The target is ferrous iron transport protein A from a Bacillota bacterium. The site spans several β-strands, their neighbouring loops and part of a helix, and the binder is an antibody Fv.

Target sequence: MAGRSYKTEKVVSLAALSPWEKGIILRLPEDWLLVRRLAACGLLPGVEVVVQRRQPAYIIQAGAARIALDRRTAAGIMVLTGGEQ

Starting design: VH: EVQLVESGGGLEQPGGSLRLSCAGSGFTFSSTEMTWVRQAPGKGLEWVSSINPSSSSIYYADSVKGRFTISRDNSKNTLYLQMNSLRAEDTAVYYCAKDYGASGYSYDLEGMDVWGQGTTVTVSS VL: DIVMTQSPLSLPVTPGEPASISCRSSQSLYYVGRVHLLDWYLQKSGQSPQLLIYLNYLRASGVPDRFSGSGSGTDFTLKISRVEAEDVGFYYCMQSYSDLETFGQGTKLEIK

Computed backbone of the complex, before any changes:
């Protein structure tokens, strides 16, 4: 049986991640007030996040914090995903 | 199919003006950063100007600042470059390019993934 | 402005052999993780430029895996593991770290 393969790295919206997928934040939305709120929650470029749940809201694990985001906000956060499994 | 088509190039005298257009199709133009890049005959690529989706962030190369104005009309899916006070060194093929994807999963970190065919501007002195 | 310096400016290659193009920036292009804000473009004769590599190491859609990007800080390299005839053209690196984007001067890849 072939072993597991490397997943190609790509840049996607946080909203495109499945539960338990992880990514490294590359960019936050352009909305300055939203950026301030996300940054206050610890969601910054370079932070690794894991999507725990997508319904009824996006529940994101970032370090020790769990953050609830609506879909529009999650869609505006770009992450680097893939790589070693 | 994603397409960009430039138009409006032509022959002008120094001090003259031209307005370039770039029509976009096959992507969500209104959420996409747009860029003009030029290439003088036999020379390399030179970034000219970029504009974000809302037109709230606009940047120019020093060589064109104060003379060129980038703009967009999201209702017409069209990017513009108003070129005033033309100089001989503005002679080039002008390309428009989209910077990040309108697929909803990419943004300004992906580079210029689609380019038009270019439109030629000649300023003879 | 961030200056991008490419070398060599002309690169004659025998088909089937590897090629390597260097790009050096006047300041760090590091962003986060492995990501550096530098792209590579190819312009074939008579054509518009096409994106090859973005964020230093990610291949654009449809780009063959014989193309790879690497480097860090201020020193970056585009490699072609086995040059094919269709790879002939001008290669440009470009930084998007600054709001004032800049290209390298270009490298002409040609068949010996």
């Amino acid at each position: 049986m072939a072993g597991r393969s490397y997943k190609t790295e790509k840049v996607v919206s946080l909203a495109a991640l499945s539960p338990w997928e992880k990514g490294i934040i590359l960019r936050l939305p352009e909305d300055w007030l939203l950026v301030r709120r996300l940054a206050a929650c610890g969601l910054l470029p370079g932070v690794e996040v894991v999507v725990q749940r997508r319904q009824p809201a996006y529940i994101i694990q970032a370090g020790a914090a769990r953050i609830a985001l609506d879909r529009r906000t999650a869609a505006g956060i770009m992450v680097l995903t893939g790589g070693e499994q | 199919e994603v397409q960009l088509v430039e138009s409006g190039g032509g022959l002008e005298q120094p001090g003259g003006s031209l307005r370039l257009s770039c029509a976009g199709s096959g992507f969500t133009f209104s959420s996409t950063e747009m860029t003009w890049v030029r290439q003088a005959p036999g020379k390399g690529l030179e970034w000219v100007s970029s504009i974000n989706p809302s037109s709230s962030s606009i940047y120019y190369a020093d060589s064109v600042k104060g003379r060129f104005t980038i703009s967009r009309d999201n209702s017409k899916n069209t990017l513009y470059l108003q070129m005033n006070s033309l100089r001989a060194e503005d002679t080039a093929v002008y390309y428009c390019a989209k910077d990040y994807g309108a697929s909803g999963y990419s943004y300004d970190l992906e580079g210029m993934d689609v380019w038009g065919q270019g439109t030629t501007v000649t300023v003879s002195s | 402005d961030i200056v991008m310096t490419q070398s060599p400016l002309s690169l004659p290659v025998t088909p089937g052999e590897p090629a390597s193009i260097s790009c050096r920036s006047s300041q760090s292009l590091y962003y986060v993780g492995r990501v550096h804000l530098l792209d590579w473009y190819l312009q074939k004769s008579g054509q518009s430029p096409q994106l090859l590599i973005y964020l230093n190491y990610l291949r654009a859609s449809g780009v063959p895996d014989r193309f790879s990007g690497s480097g860090s800080g201020t020193d970056f390299t585009l490699k072609i593991s086995r040059v094919e005839a269709e790879d002939v053209g001008f290669y440009y690196c470009m930084q998007s770290y600054s709001d004032l984007e800049t290209f390298g001067q270009g490298t002409k890849l040609e068949i010996k």

Every structure and every shift in binding described here is computed rather than measured. Numbering runs sequentially along each chain, with no antibody scheme. Binder residues carry VH or VL, and unprefixed residues are the target's. Each step modifies the baseline, the best design up to that point.

## Step 1: VH N52H and VL Y57V

VH N52 in CDR-H2 grazes E30, while VL Y57 in CDR-L2 lies against E9 and hydrogen-bonds to it. Changing both is predicted to weaken binding, so the baseline stands. Neither new side chain can be placed reliably, but valine has no hydroxyl to offer E9, which may contribute.

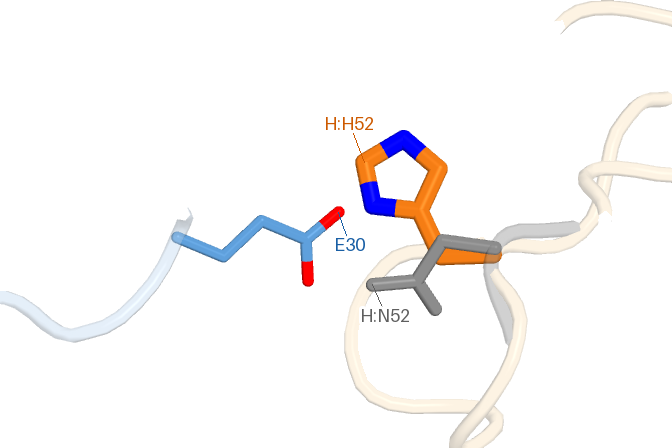
VH N52H overlaid on the earlier pose near E30, with the old side chain gray, the new one orange and the target blue. Only one of the repeated predictions is pictured each time, with dashes for its possible hydrogen bonds; only those that persist from model to model count as bonds in the text.

## Step 2: VH G104R and VL Y31W

VH G104 in CDR-H3 has no stable contact. VL Y31 in CDR-L1 hydrogen-bonds to the L26 backbone and rests on L26 and P45. Computed binding goes down, and both changes are dropped. The new pose is uncertain, though tryptophan may be unable to reproduce tyrosine's backbone bond.

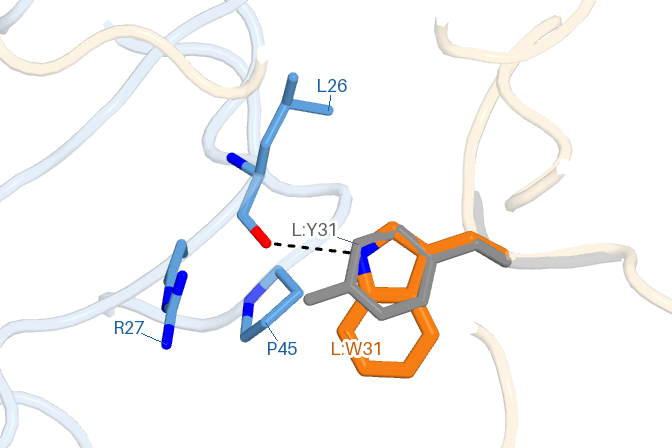
VL Y31W with target L26, R27 and P45.

## Step 3: VL Y31V and VL L58Y

VL Y31, the partner of L26 and P45, becomes valine, and VL L58, which leans on E9 from CDR-L2, becomes tyrosine. Predicted binding is weaker, and the baseline stays. No dependable pose emerges, but a valine side chain cannot hydrogen-bond to L26.

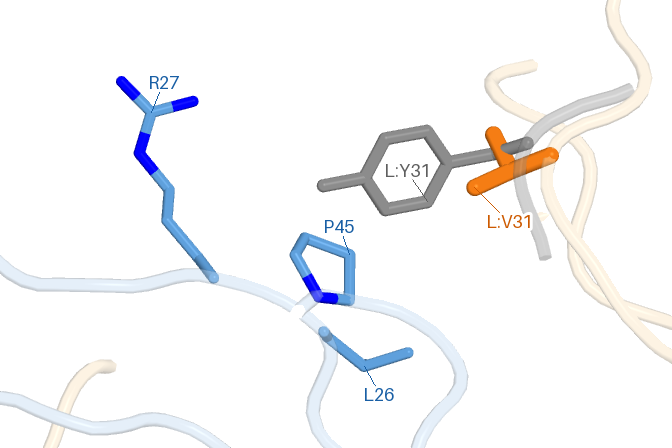
VL Y31V overlaid on the earlier pose beside L26, R27 and P45.

## Step 4: VH Y105M and VH S106V

In CDR-H3, VH Y105 brushes S13 and VH S106 brushes M78. Making both nonpolar is expected to reduce affinity, so neither change is kept. The variant's placement is unclear, and such faint original contacts do not explain the loss.

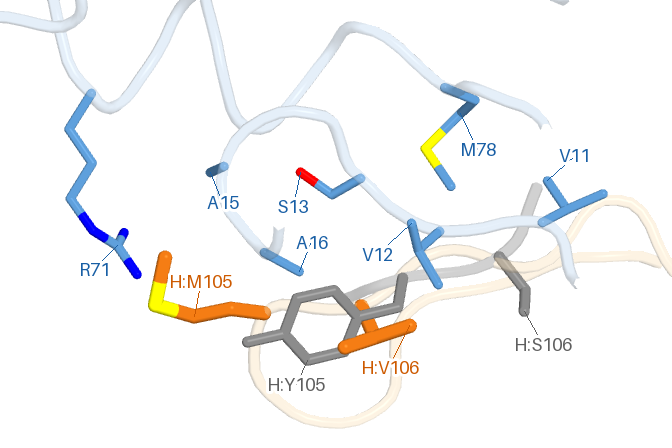
VH Y105M and VH S106V overlaid on the earlier pose, near residues including S13 and M78.

## Step 5: VH A102K and VH E110L

Neither VH A102 nor VH E110, both in CDR-H3, holds a steady contact. The pair of changes is predicted to strengthen binding and enters the baseline.

VH L110 now sits against V11, while VH K102 has no consistent partner. The pose shifts, bringing VL V32 onto P45 and taking VH Y107 off M78. Replacing a carboxylate with leucine beside nonpolar V11 plausibly helps, although the added positive charge could matter too.

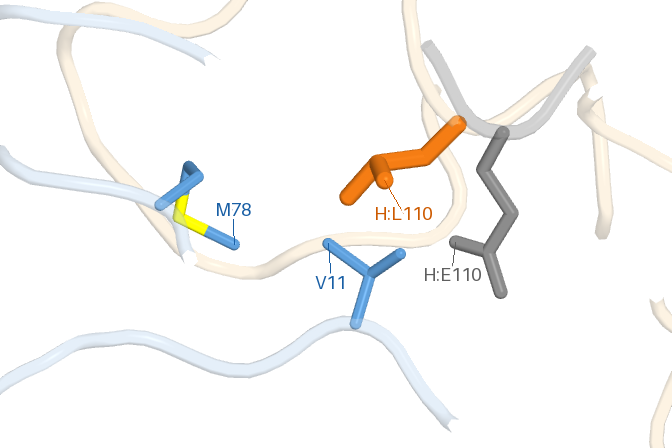
VH E110L with target V11 and M78.

## Step 6: VH S103Y and VL Y57E

VH S103 in CDR-H3 just reaches A75, and VL Y57 still hydrogen-bonds to E9. Computed binding goes down sharply, and the pair is discarded. With no trustworthy pose, the cause is a guess: glutamate would face the like-charged E9, and the bulky tyrosine may crowd CDR-H3.

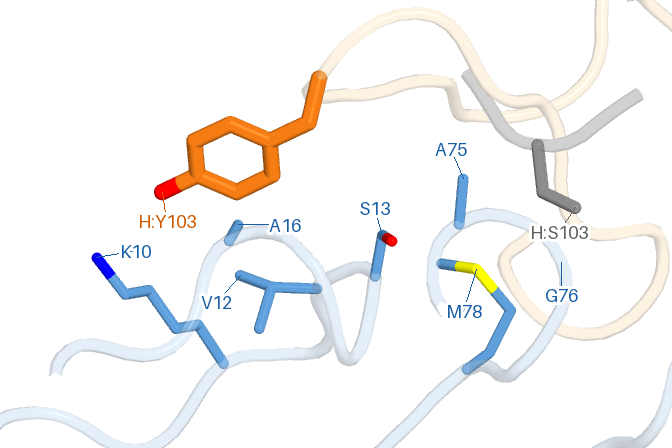
VH S103Y overlaid on the earlier pose, near residues including A75, G76 and M78.

## Step 7: VH Y105W and VL Y31G

In this baseline VH Y105 hydrogen-bonds to R72, and VL Y31 holds L26 through its ring and hydroxyl. Predicted binding is far weaker with both replaced, so the tyrosines stay. The new geometry is unresolved, but glycine offers L26 no side chain, and tryptophan may lose the bond to R72.

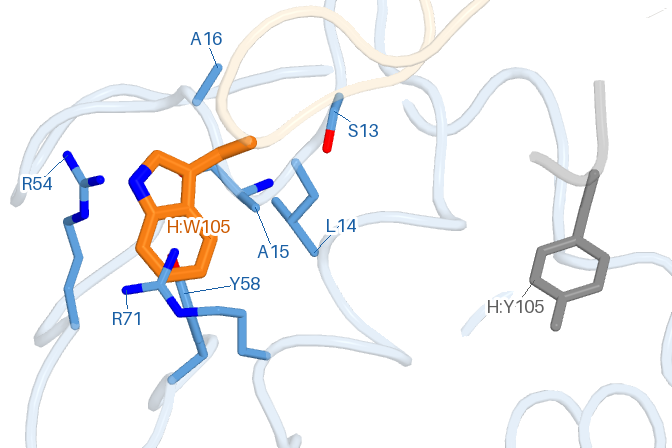
VH Y105W overlaid on the earlier pose, near residues including S13, Y58 and R71.

## Step 8: VL Y31W and VL Y54D

Tryptophan again replaces VL Y31 at L26, and aspartate replaces VL Y54, a framework residue covering V11. This is expected to reduce affinity greatly and is not carried forward. The new contacts are uncertain. A charge beside nonpolar V11 probably adds to the cost of losing the VL Y31 hydroxyl.

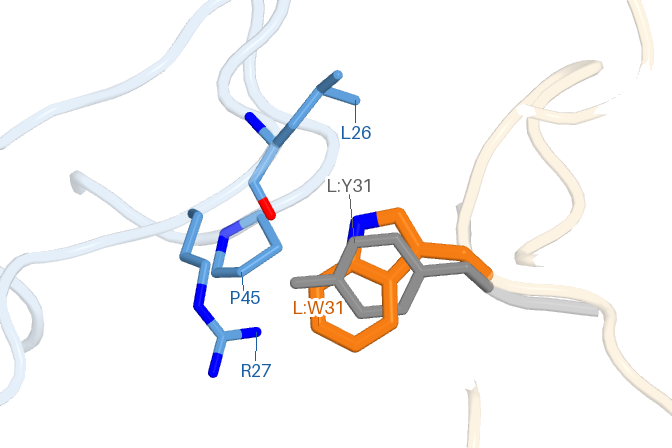
VL Y31W overlaid on the earlier pose beside L26, R27 and P45.

## Step 9: VH L109I and VL G33P

VH L109 in CDR-H3 lies across L26 and R27, whereas VL G33 in CDR-L1 has no regular partner. Computed binding goes up, and both changes are kept.

VH I109 stays on L26, VL P33 lightly meets I24 and G46, and neighbouring VL R34 gains contact with L80. Proline may stiffen CDR-L1 in a useful shape, but its effect cannot be separated from isoleucine's.

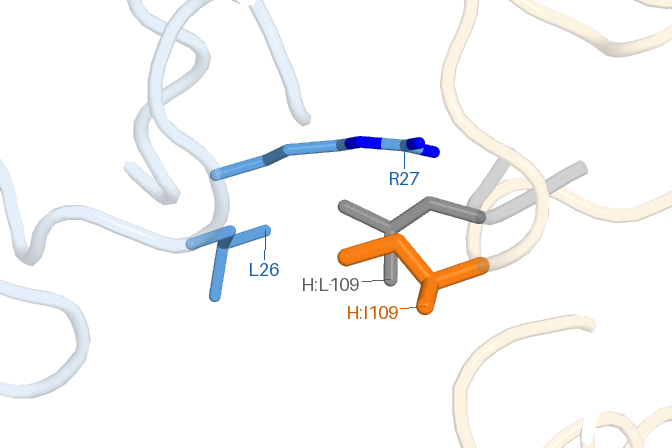
VH L109I with target L26 and R27.

## Step 10: VH P53F and VH L110F

VH P53 in CDR-H2 skims E30, and VH L110 rests on V11. With phenylalanine at both, predicted binding is about the same, and the baseline is retained.

VH F53 presses on E30, and VH F110 reaches V11 and R27. The pose also moves, putting VH E33 close to E30. Repulsion between these acids may cancel the extra packing.

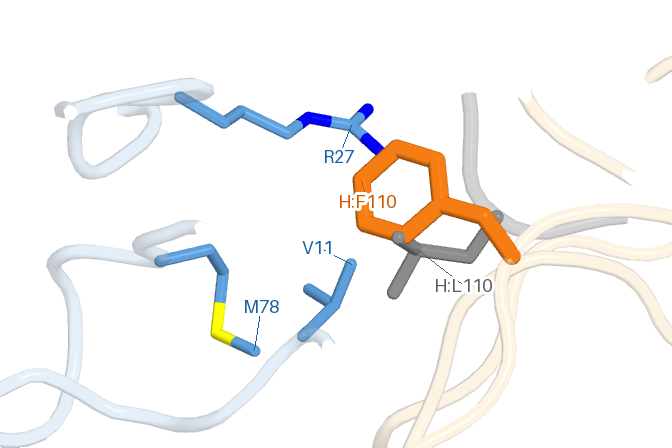
VH L110F with target V11, R27 and M78.

## Step 11: VH E33R and VL Y57R

VH E33 in CDR-H1 is at the fringe of R27, and VL Y57 hydrogen-bonds to E9. Arginine at both positions is expected to enhance affinity, and this variant becomes the baseline.

VL R57 forms a salt bridge with E9, while VH R33 makes no lasting contact. Elsewhere, VH Y107 hydrogen-bonds to the G76 backbone, VH Y105 meets A75 and VL L58 meets L80. Charge pairing with E9 would fit the earlier losses with valine and glutamate at VL 57, though removing the VH acid may also help.

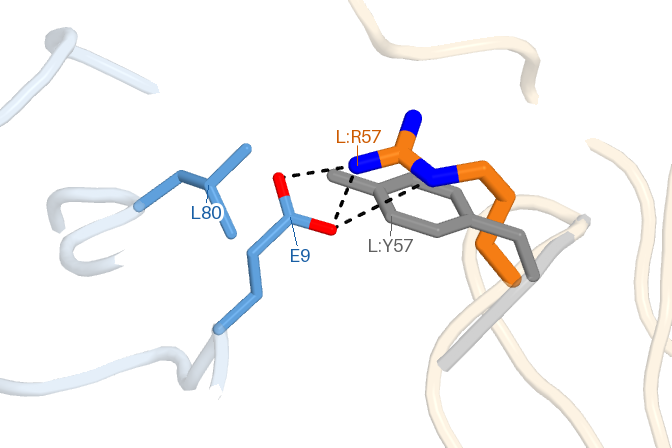
VL Y57R with target E9 and L80.

## Step 12: VH P53G and VL N56S

VH P53 has only a glancing contact with E30, and VL N56 in CDR-L2 has none that persists. Predicted binding is stronger, so both changes join the baseline.

Neither new residue engages the target steadily, and the contacts of VH Y105 with A75 and VL L58 with L80 disappear. The contacts do not explain the gain; altered loop flexibility is one possibility.

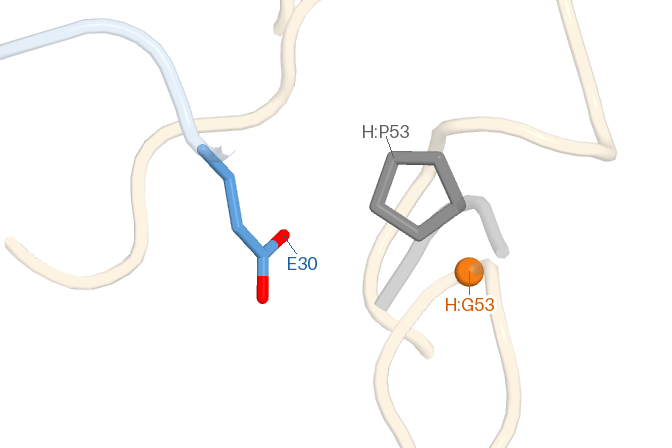
VH P53G with target E30.

## Step 13: VL S96G and VL E101P

VL S96 and VL E101 lie in CDR-L3 without stable target contacts. Changing them is predicted to weaken binding, and the baseline holds. The replacements find no partners either, yet VH K102 leaves M78, which it touches in the baseline, and VH Y107 loses its bond to G76. A reshaped CDR-L3 may disturb the adjacent CDR-H3.

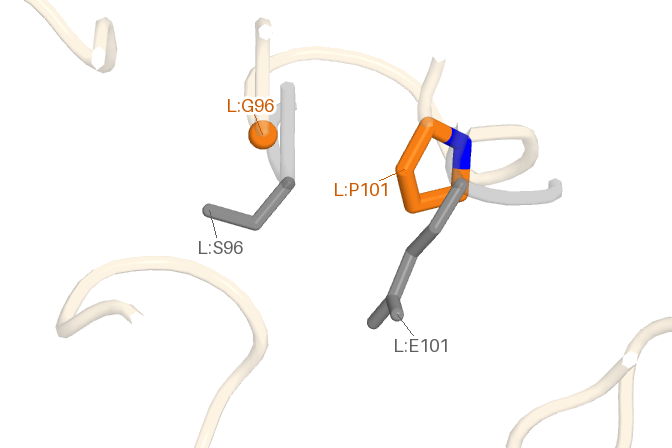
VL S96G and VL E101P, with no target residue near enough to draw.

## Step 14: VH K102R and VL Y31R

VH K102 lies against M78, and VL Y31 grips L26 and its backbone. With arginine at both, computed binding goes down steeply, and the changes are rejected.

In a shifted pose, VH R102 only grazes A75 and G76, and VL R31 hardly reaches L26 and P45. VL R34 gains I24, but VH Y105 and VH Y107 lose their contacts with G76, and the salt bridge from VH D108 to R27 breaks. Loss of the tyrosine anchor may let the binder slide.

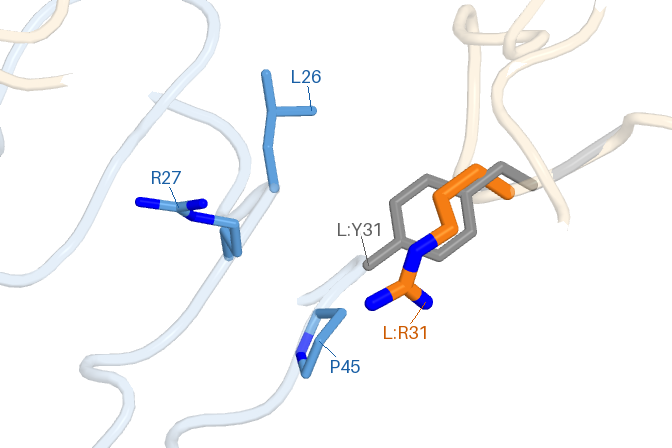
VL Y31R with target L26, R27 and P45.

## Step 15: VH S106Y and VH D108N

In CDR-H3, VH S106 now has no steady partner, while VH D108 pairs with R27. The two changes are expected to reduce affinity and are not adopted.

VH Y106 settles on L28, but neutral VH N108 lets go of R27. VH K102 and VH Y107 come off M78, and the latter's bond to G76 is lost. The added ring apparently cannot make up for these losses.

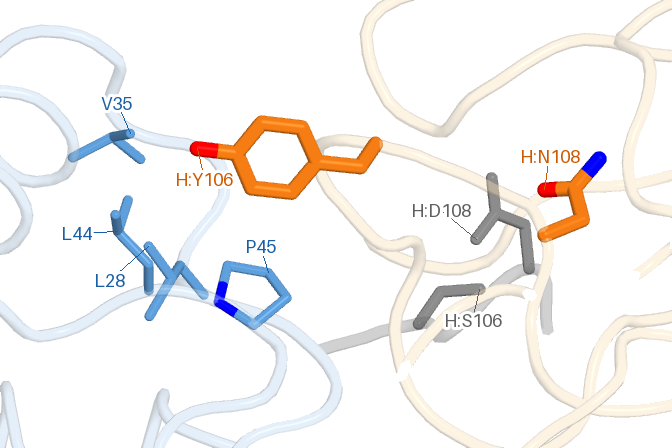
VH S106Y and VH D108N, with the old binder overlaid on the new pose, near target L28, V35, L44 and P45.

## What the target favors

The best design is the baseline from step 12, with predicted binding far stronger than at the start and a moderately confident interface. It carries VH E33R, VH P53G, VH A102K, VH L109I, VH E110L, VL G33P, VL N56S and VL Y57R.

Final design: VH: EVQLVESGGGLEQPGGSLRLSCAGSGFTFSSTRMTWVRQAPGKGLEWVSSINGSSSSIYYADSVKGRFTISRDNSKNTLYLQMNSLRAEDTAVYYCAKDYGKSGYSYDILGMDVWGQGTTVTVSS VL: DIVMTQSPLSLPVTPGEPASISCRSSQSLYYVPRVHLLDWYLQKSGQSPQLLIYLSRLRASGVPDRFSGSGSGTDFTLKISRVEAEDVGFYYCMQSYSDLETFGQGTKLEIK

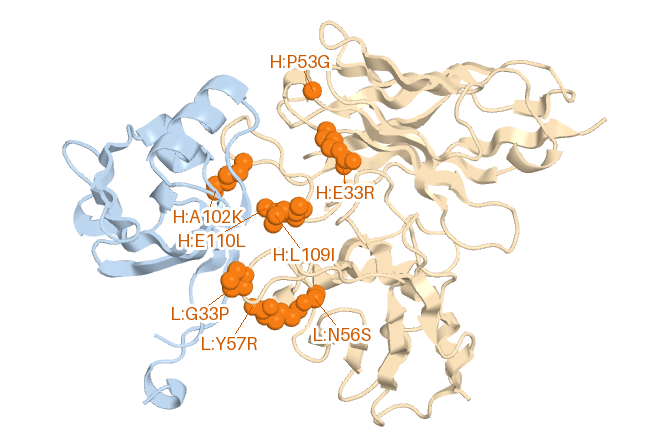
The final complex, with the target pale blue, the binder pale orange and side chains that differ from the start as orange spheres.

The predictions favor a nonpolar centre flanked by complementary charges, although paired changes leave each residue's share an inference. At the centre, tyrosine at VL 31 covers L26 and bonds to its backbone, supported by aliphatic VH I109 and VL V35. VH L110 and aromatic VL Y54 cover V11, and VL V32 meets P45 and G46. VH K102, VH Y107 and VH L110 surround M78, with VH Y107 also bonding to the G76 backbone and VH Y105 lying on P29 and G76.

Around this centre, the predictions favor arginines at VL 34 and VL 57 for E9, an acid at VH 108 for R27, and a hydrogen-bond donor such as VH N52 for E30. They argue against replacing VL Y31 or VH Y105, placing acids near E9 or V11, neutralizing VH D108, and introducing glycine and proline together into CDR-L3. Extra aromatic bulk brings no predicted gain in the combinations tried.